# A nanobody against Daphnia proteasome assembly chaperone 4

The target is proteasome assembly chaperone 4 from Daphnia, possibly a single domain of the protein.

Target sequence: MSPIGIHQFSGKVLDKNVCFQALKLTDQLLLWIGMESDPSFKDFAVAMSTPYEKSPTTVKMLGDPSSLTSSTLASRLSKRCKKPVFVSFNISETNQELFTKIEERLLEEIMISPELF

The binder is a nanobody, numbered sequentially along its chain rather than by an antibody scheme.

Starting sequence: QVQLVESGGGLVQSGDSLRLSCTASGRGQLFLRRGWYRQAPGKRRELVADISFLGFTNYADSVKGRFTISRDNTKDTVYLQMNSLKPEDTAVYYCNARGLRGSDDYWGKGTQVTVSS

Here is the predicted structure of the unmutated complex.
């Protein structure tokens, strides 16, 4: 039995096919979000909650320092999931409407199949 | 069965502040997104602000910098802090909650906000 679970899913979001890959580790989650046409790994952040802070501690590990999407999503997921979360968000030129729909697709999957995360 | 109950509306003068509250009652339903819409007489209902399960927010351009949406997870309550109110903000404000795929949105009955000159 492997301690690593892999869950791939996708959704059409504002006429884009957005792909999600979730790696469930023993007590951690890694989430890659990108386009099928661009399977790059260009942005990466990690967040973990501590008992001393209301917001998780985050570290941007790769990517444009001015891009906060991976860091923010990791922080918010880590707070809700109560475990370390790594996020690689690789969709360029995301606007508010597109991100909102991407997040909703992700949340729906988490809420329907929580055991896979 | 979920009911959304708004409170905090009223008559105020231009420049005043109001805080609207929206409490969800019923089973501990999870929502993808909670928000506030408004409708002035003769106009379409428009988004004012919303907040996702993870805390990501969106605001209409007309209220950015003046309104703040927030949530209290322990009370199933979403707040709209409305500062620097203008006569143009006069409307009925409706609370909204977006459920999982396959379910309709939930709406409150609305609360009147009137801003006089």
């Amino acid at each position: 039995m492997s301690p690593i679970g892999i869950h791939q899913f996708s959704g059409k979001v504002l006429d884009k096919n957005v792909c999600f890959q979730a790696l469930k580790l023993t007590d951690q989650l890694l989430l890659w979000i990108g386009m099928e046409s661009d399977p790059s790994f260009k942005d990466f952040a990690v967040a973990m909650s501590t008992p001393y802070e209301k917001s998780p501690t985050t570290v941007k590990m790769l990517g444009d320092p001015s891009s906060l999407t991976s860091s923010t999503l990791a922080s918010r997921l880590s707070k809700r999931c109560k475990k370390p979360v790594f996020v690689s968000f690789n969709i360029s030129e995301t606007n508010q409407e597109l991100f909102t729909k991407i997040e909703e697709r992700l949340l729906e999957e988490i809420m329907i199949s929580p055991e896979l995360f | 069965q979920v009911q959304l109950v708004e409170s905090g509306g009223g008559l105020v003068q231009s420049g005043d502040s109001l805080r609207l509250s929206c409490t969800a009652s019923g089973r501990g339903q999870l929502f993808l997104r909670r928000g506030w819409y408004r409708q002035a007489p003769g106009k379409r209902r428009e988004l004012v602000a919303d907040i996702s399960f993870l805390g990501f927010t969106n605001y209409a351009d007309s209220v950015k910098g003046r309104f703040t949406i927030s949530r209290d997870n322990t009370k199933d309550t979403v707040y709209l802090q409305m500062n620097s109110l203008k006569p143009e903000d006069t409307a009925v404000y409706y609370c909204n909650a977006r459920g999982l795929r396959g379910s309709d949105d939930y709406w409150g009955k609305g609360t009147q906000v009137t801003v006089s000159s």

The site is a helical surface on the target. One stretch runs from Thr72 to Arg80 and includes the basic Arg76. The other runs from Gln96 to Ile112, mixing the acidic Glu103, Glu104 and Glu108 with nonpolar residues such as Leu107 and Met111.

Every structure and binding outcome here is computed, not measured. Each candidate carries swaps in the template, the best nanobody so far, and is compared with it.

1. For the Leu32→Tyr + Leu54→Trp candidate, we'd expect binding to be far weaker than the template's. In the template, Leu32 of CDR1 lies against the target's Leu107, Glu108 and Met111, and Leu54 of CDR2 sits among Arg76, Leu77, Arg80 and Leu107. The candidate has no reliable pose. The rings may be too bulky, though neither can be singled out.

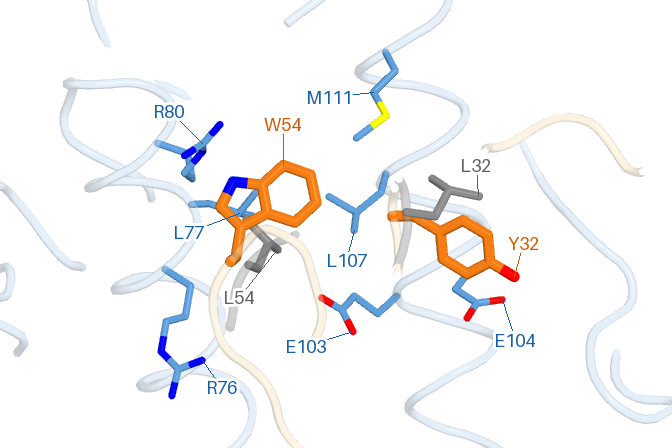
Leu32→Tyr + Leu54→Trp laid onto the template's pose near Arg76, Arg80, Leu107 and Met111, with old side chains gray, new ones orange and target residues blue. In every panel, a dashed line is a polar contact in that particular model; the text counts only contacts that most of the models share.

2. The Gly55→Asp candidate is predicted to be a stronger binder than the template. This CDR2 position keeps its backbone hydrogen bond to the target's Arg76, while the binder's Arg33 loses contact with Thr100. An acid may suit the neighborhood of Arg76 and Arg80, but no new salt bridge appears to confirm this. The candidate becomes the template.

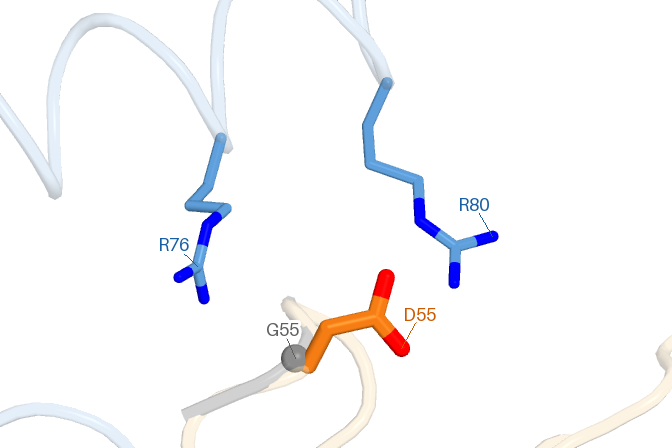
Gly55→Asp with the target's Arg76 and Arg80.

3. Following Ser52→Asn, the target is predicted to be bound far worse than by the template. Ser52 in CDR2 hydrogen-bonds to the target's Glu103. Asparagine can also donate a hydrogen bond, yet no dependable pose emerges, suggesting that length and geometry matter here.

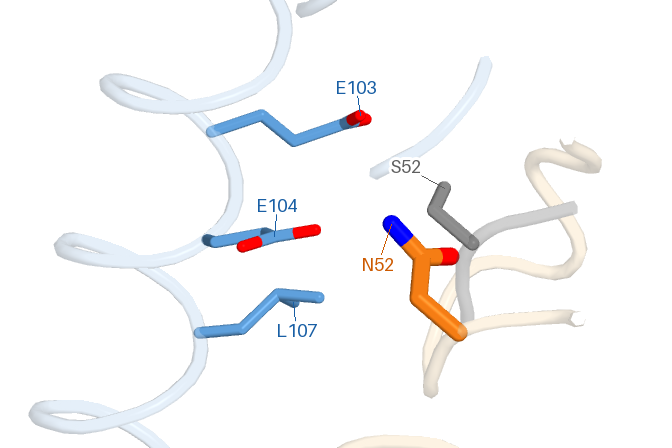
Ser52→Asn with the target's Glu103, Glu104 and Leu107.

4. With Arg33→Gln, we'd expect much weaker binding than the template's. Arg33 in CDR1 forms salt bridges with the target's Glu103 and Glu104. Glutamine is polar but neutral, and the complex can no longer be placed with confidence, plausibly because that charge pairing is gone.

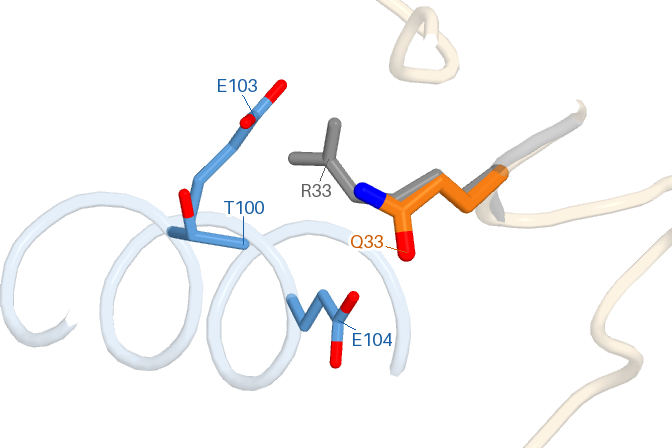
Arg33→Gln laid onto the template's pose near Thr100, Glu103 and Glu104.

5. The Arg33→Met candidate is a far weaker predicted binder than the template. Methionine is long and flexible like arginine, but offers the two glutamates no charge, and again the pose is uncertain. Reach alone seems insufficient.

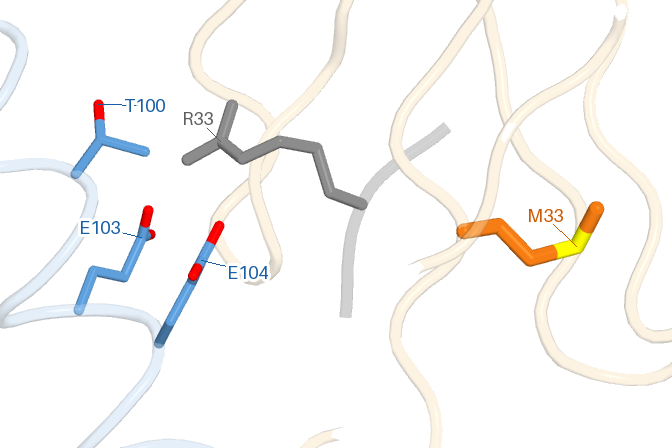
Arg33→Met with the target's Thr100, Glu103 and Glu104.

6. After Phe56→Arg, the target is expected to be held far less well than by the template. The CDR2 ring nestles among the target's Thr72, Leu73, Arg76, Phe99 and Glu103. Arginine yields no trustworthy pose, probably because it puts a charge into a partly nonpolar niche already bordered by Arg76.

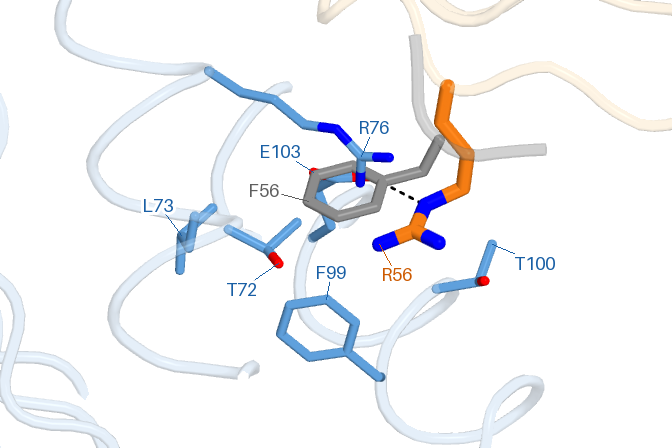
Phe56→Arg with the target's Thr72, Leu73, Arg76, Phe99 and Glu103.

7. For Ser52→Ala, predicted binding falls far below the template's. Alanine removes only the hydroxyl that bonds to the target's Glu103, yet no reliable pose remains. Taken with the asparagine result, this suggests a need for both small size and a hydrogen-bond donor.

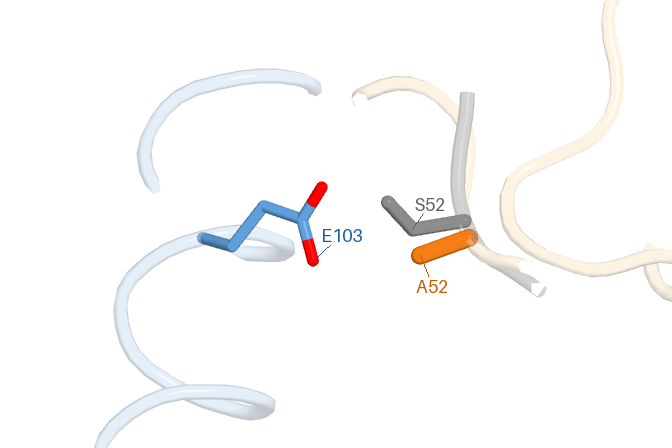
Ser52→Ala with the target's Glu103.

8. The Phe53→Tyr candidate is predicted to bind about as strongly as the template. Either ring at this CDR2 position rests on the target's Arg80, Leu107 and Met111, with a backbone hydrogen bond to Arg80. The added hydroxyl finds no partner, and the template keeps phenylalanine.

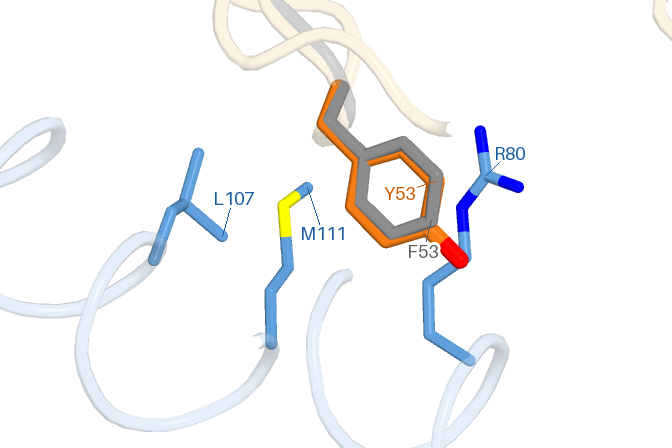
Phe53→Tyr with the target's Arg80, Leu107 and Met111.

9. Following Leu32→Phe, the modelled hold on the target is far weaker than the template's. The ring keeps the target's Leu107 and gains Glu104, but gives up Glu108 and Met111. The binder's Leu54 picks up Glu103, while in CDR3 Arg98 loses its salt bridge to Glu104 and Arg101 its backbone hydrogen bond to Glu108. The extra bulk apparently unsettles neighboring contacts.

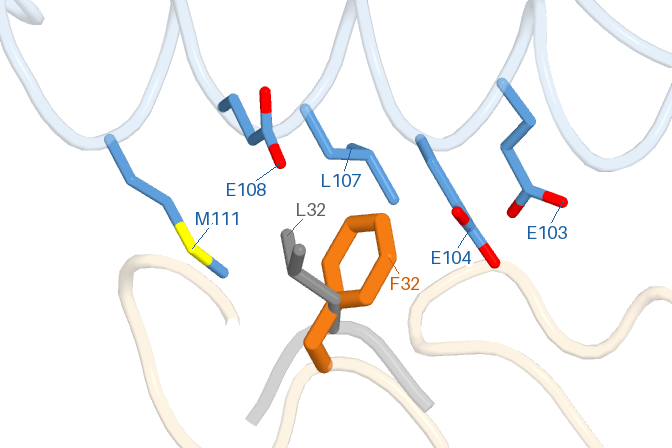
Leu32→Phe with the target's Glu104, Leu107, Glu108 and Met111.

10. For Phe53→Ile + Leu100→Met, we'd expect binding on par with the template's. Ile53 still touches the target's Arg80 and Leu107, but loses Met111 and the backbone hydrogen bond. In CDR3, Met100 extends the leucine's contact with Met111 to Glu108 and Ile112. Gains and losses may cancel, and neither swap is kept.

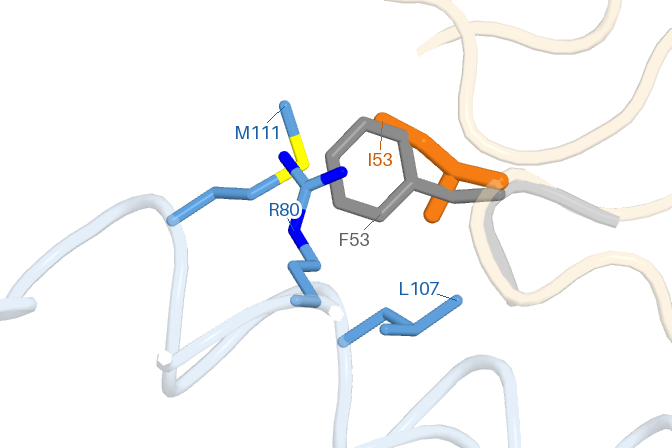
Phe53→Ile with the target's Arg80, Leu107 and Met111.

11. The Leu32→Ile + Phe53→Ala candidate is the stronger predicted binder of it and the template. Ile32 retains the target's Leu107 and Glu108 and trades Met111 for Glu104, while Ala53 touches only Leu107. The binder's Arg71 no longer lies close to the like-charged Arg80, although its Arg98 now approaches the target's Lys101. The contacts do not clearly explain the gain, and neither swap can take sole credit. Both enter the template.

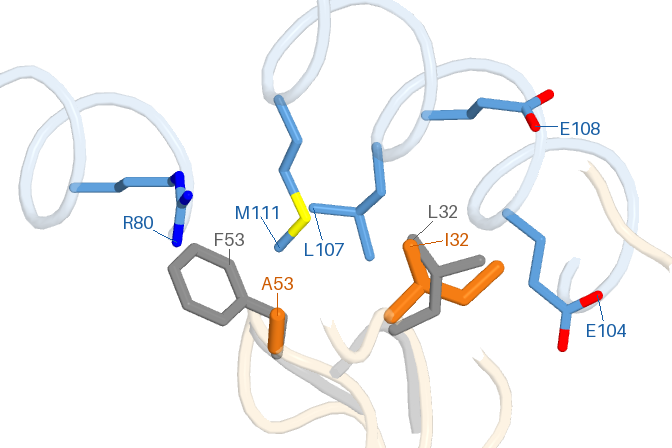
Leu32→Ile + Phe53→Ala with the target's Arg80, Glu104, Leu107, Glu108 and Met111.

12. After Leu54→Tyr, the target is predicted to be bound much more poorly than by the template. Leucine fits among the target's Arg76, Leu77, Arg80 and Leu107, its backbone bonded to Arg76. Tyrosine, like the earlier pair containing tryptophan, gives no settled pose. The space seems too tight for a large ring.

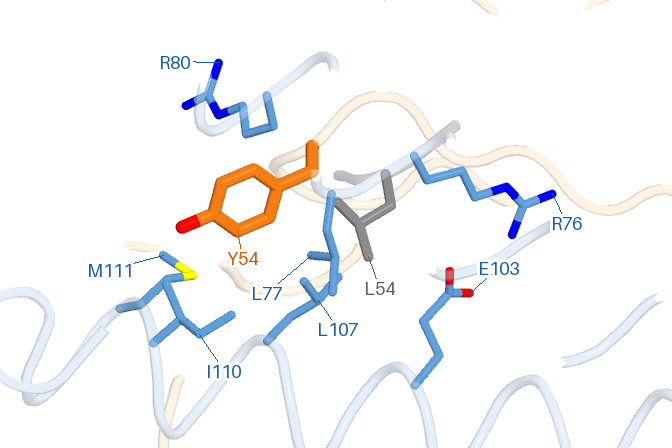
Leu54→Tyr with the target's Arg76, Leu77, Arg80 and Leu107.

13. With Ile32→Tyr + Arg33→Tyr, binding is expected to be far weaker than the template's. The swaps replace a compact contact with the target's Glu104, Leu107 and Glu108 and remove the charge that pairs with Glu103 and Glu104. No credible pose results. Earlier single swaps suggest that either change could be responsible.

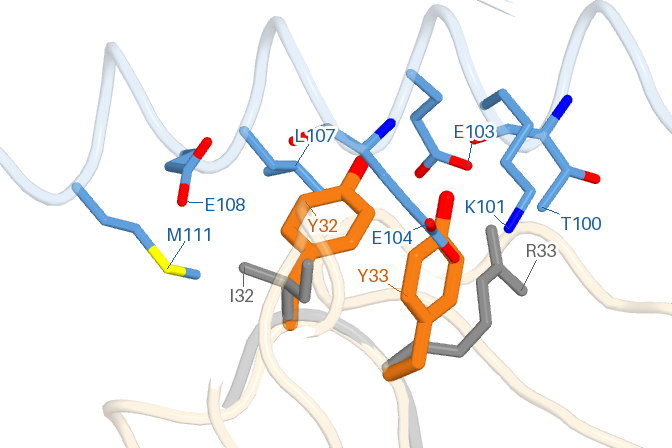
Ile32→Tyr + Arg33→Tyr laid onto the template's pose near Glu103, Glu104, Leu107 and Glu108.

14. The Phe31→Tyr + Ser52→Gln candidate is modelled as a much weaker binder than the template. Position 31 in CDR1 only grazes the target's Met111 with either ring. Gln52 leans on Leu107 instead of bonding to Glu103, and the binder's Arg33 loses Glu103 too. The backbone of Leu54 moves its hydrogen bond from Arg76 to Arg80. Glutamine is the likelier cause, given the other results at 52, but is not tested alone.

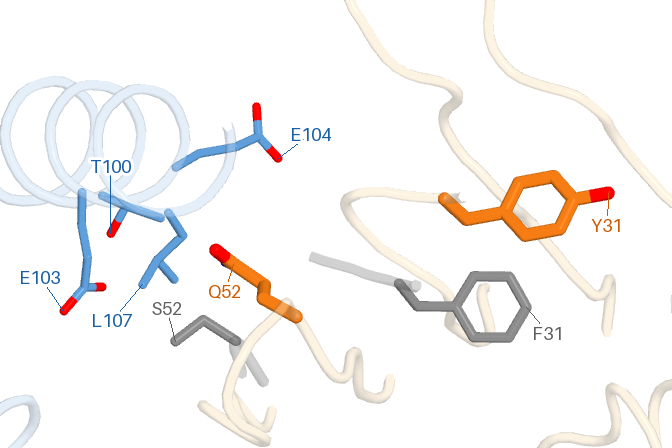
Phe31→Tyr + Ser52→Gln with the target's Glu103, Glu104 and Leu107.

15. Following Thr57→Glu, the target should be bound about as well as by the template, according to the prediction. Neither side chain at this CDR2 position makes a lasting contact with the target, which probably explains the indifference. Threonine stays.

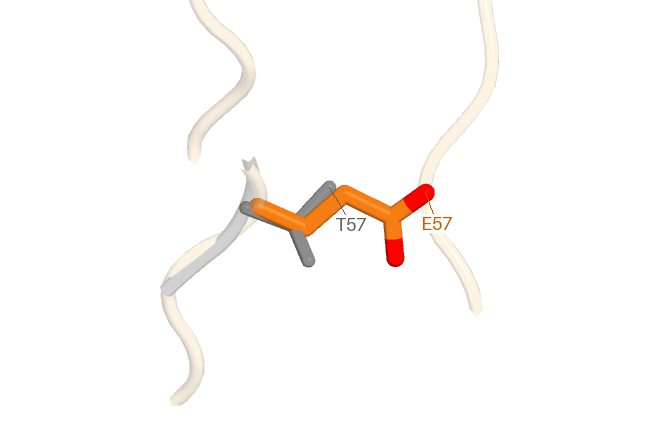
Thr57→Glu, with no target residue near enough to draw.

16. For Leu100→Pro, we'd expect stronger binding than the template's. Leucine touches the target's Glu108 and Met111, whereas proline rests on the nonpolar pair Met111 and Ile112. The binder's Arg98 also leaves the like-charged Lys101. Met100 reached Ile112 in a pair of swaps with no net gain, so proline's stiffening of CDR3 may matter too. This candidate becomes the template.

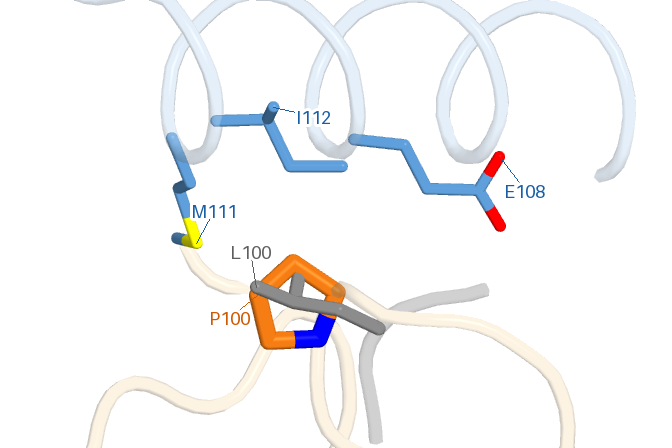
Leu100→Pro with the target's Glu108, Met111 and Ile112.

17. The Arg33→Ser + Asp55→Ala candidate is predicted to be a weaker binder than the template. Ser33 makes no stable contact, forfeiting the salt bridges to the target's Glu103 and Glu104, while Ala55 preserves the backbone bond to Arg76. The binder's Pro100 and Arg101 gain contact with Glu108 as Ile32 loses it. Both lost charges may contribute, and the contacts do not show why the drop is milder than with other replacements of Arg33.

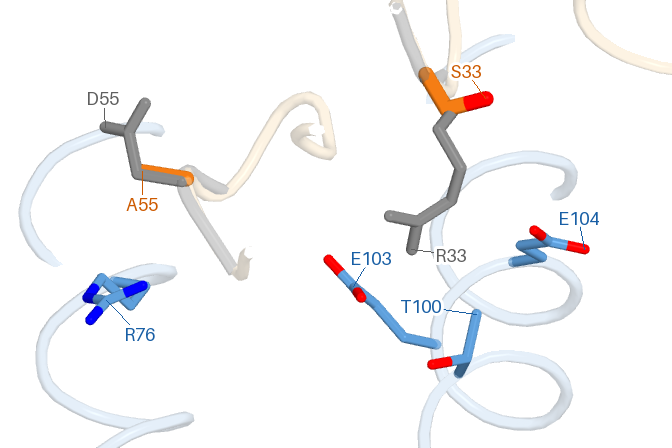
Arg33→Ser + Asp55→Ala with the target's Arg76, Glu103 and Glu104.

18. After Tyr59→Leu, predicted binding is about level with the template's. This CDR2 tyrosine only brushes the target's Gln96, and leucine makes no consistent contact, so little seems to be at stake. Tyrosine is retained.

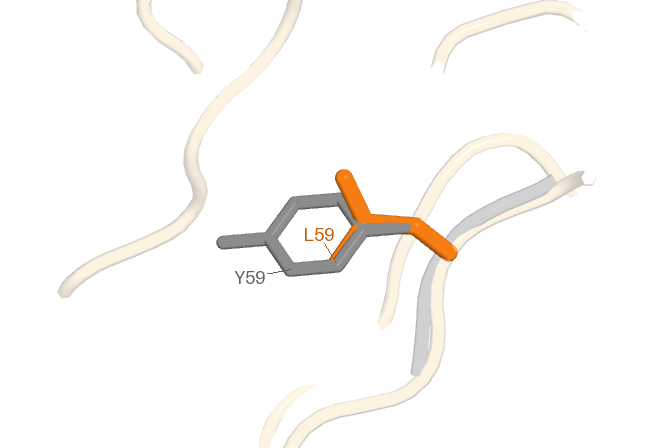
Tyr59→Leu, with no target residue near enough to draw.

The best design overall is candidate 16, carrying Leu32→Ile + Phe53→Ala + Gly55→Asp + Leu100→Pro. Its interface is modelled with confidence, and it is predicted to bind far better than the starting nanobody.

Final sequence: QVQLVESGGGLVQSGDSLRLSCTASGRGQLFIRRGWYRQAPGKRRELVADISALDFTNYADSVKGRFTISRDNTKDTVYLQMNSLKPEDTAVYYCNARGPRGSDDYWGKGTQVTVSS

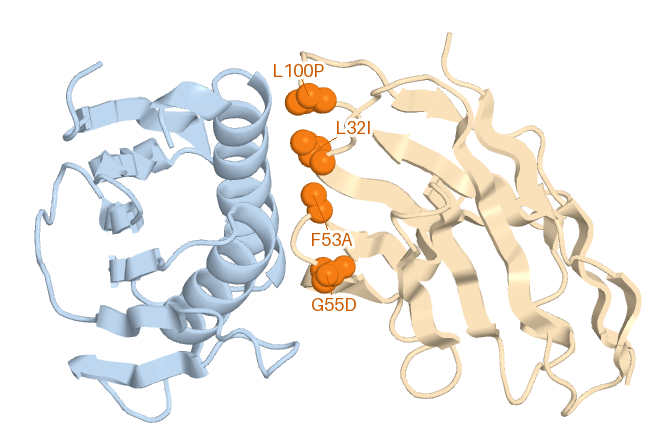
The whole final complex, with the target pale blue, the binder pale orange and side chains that differ from the start as orange spheres.

## What the predictions favor

At the target's acidic patch, the predictions favor the binder's Arg33 pairing with Glu103 and Glu104, and the small hydroxyl of Ser52 bonding to Glu103. Arg98 to Glu104 and Asn58 to Gln96 and Thr100 complete the polar network, although neither binder position is varied.

The nonpolar contacts appear to reward fit over bulk. The favored binder residues are leucine or isoleucine at 32 against the target's Leu107, leucine at 54 beside Leu77, phenylalanine at 56 by Leu73 and Phe99, and proline at 100 on Met111 and Ile112. The backbone at 54 and 55 bonds to Arg76, with aspartate preferred to glycine at 55. Position 53 is permissive, and alanine suffices alongside Ile32. The swaps at 57 and 59 make little difference.

The predictions argue against aromatic rings at 32 or 54, a neutral residue at 33, lengthening Ser52 or removing its hydroxyl, and arginine in place of the ring at 56.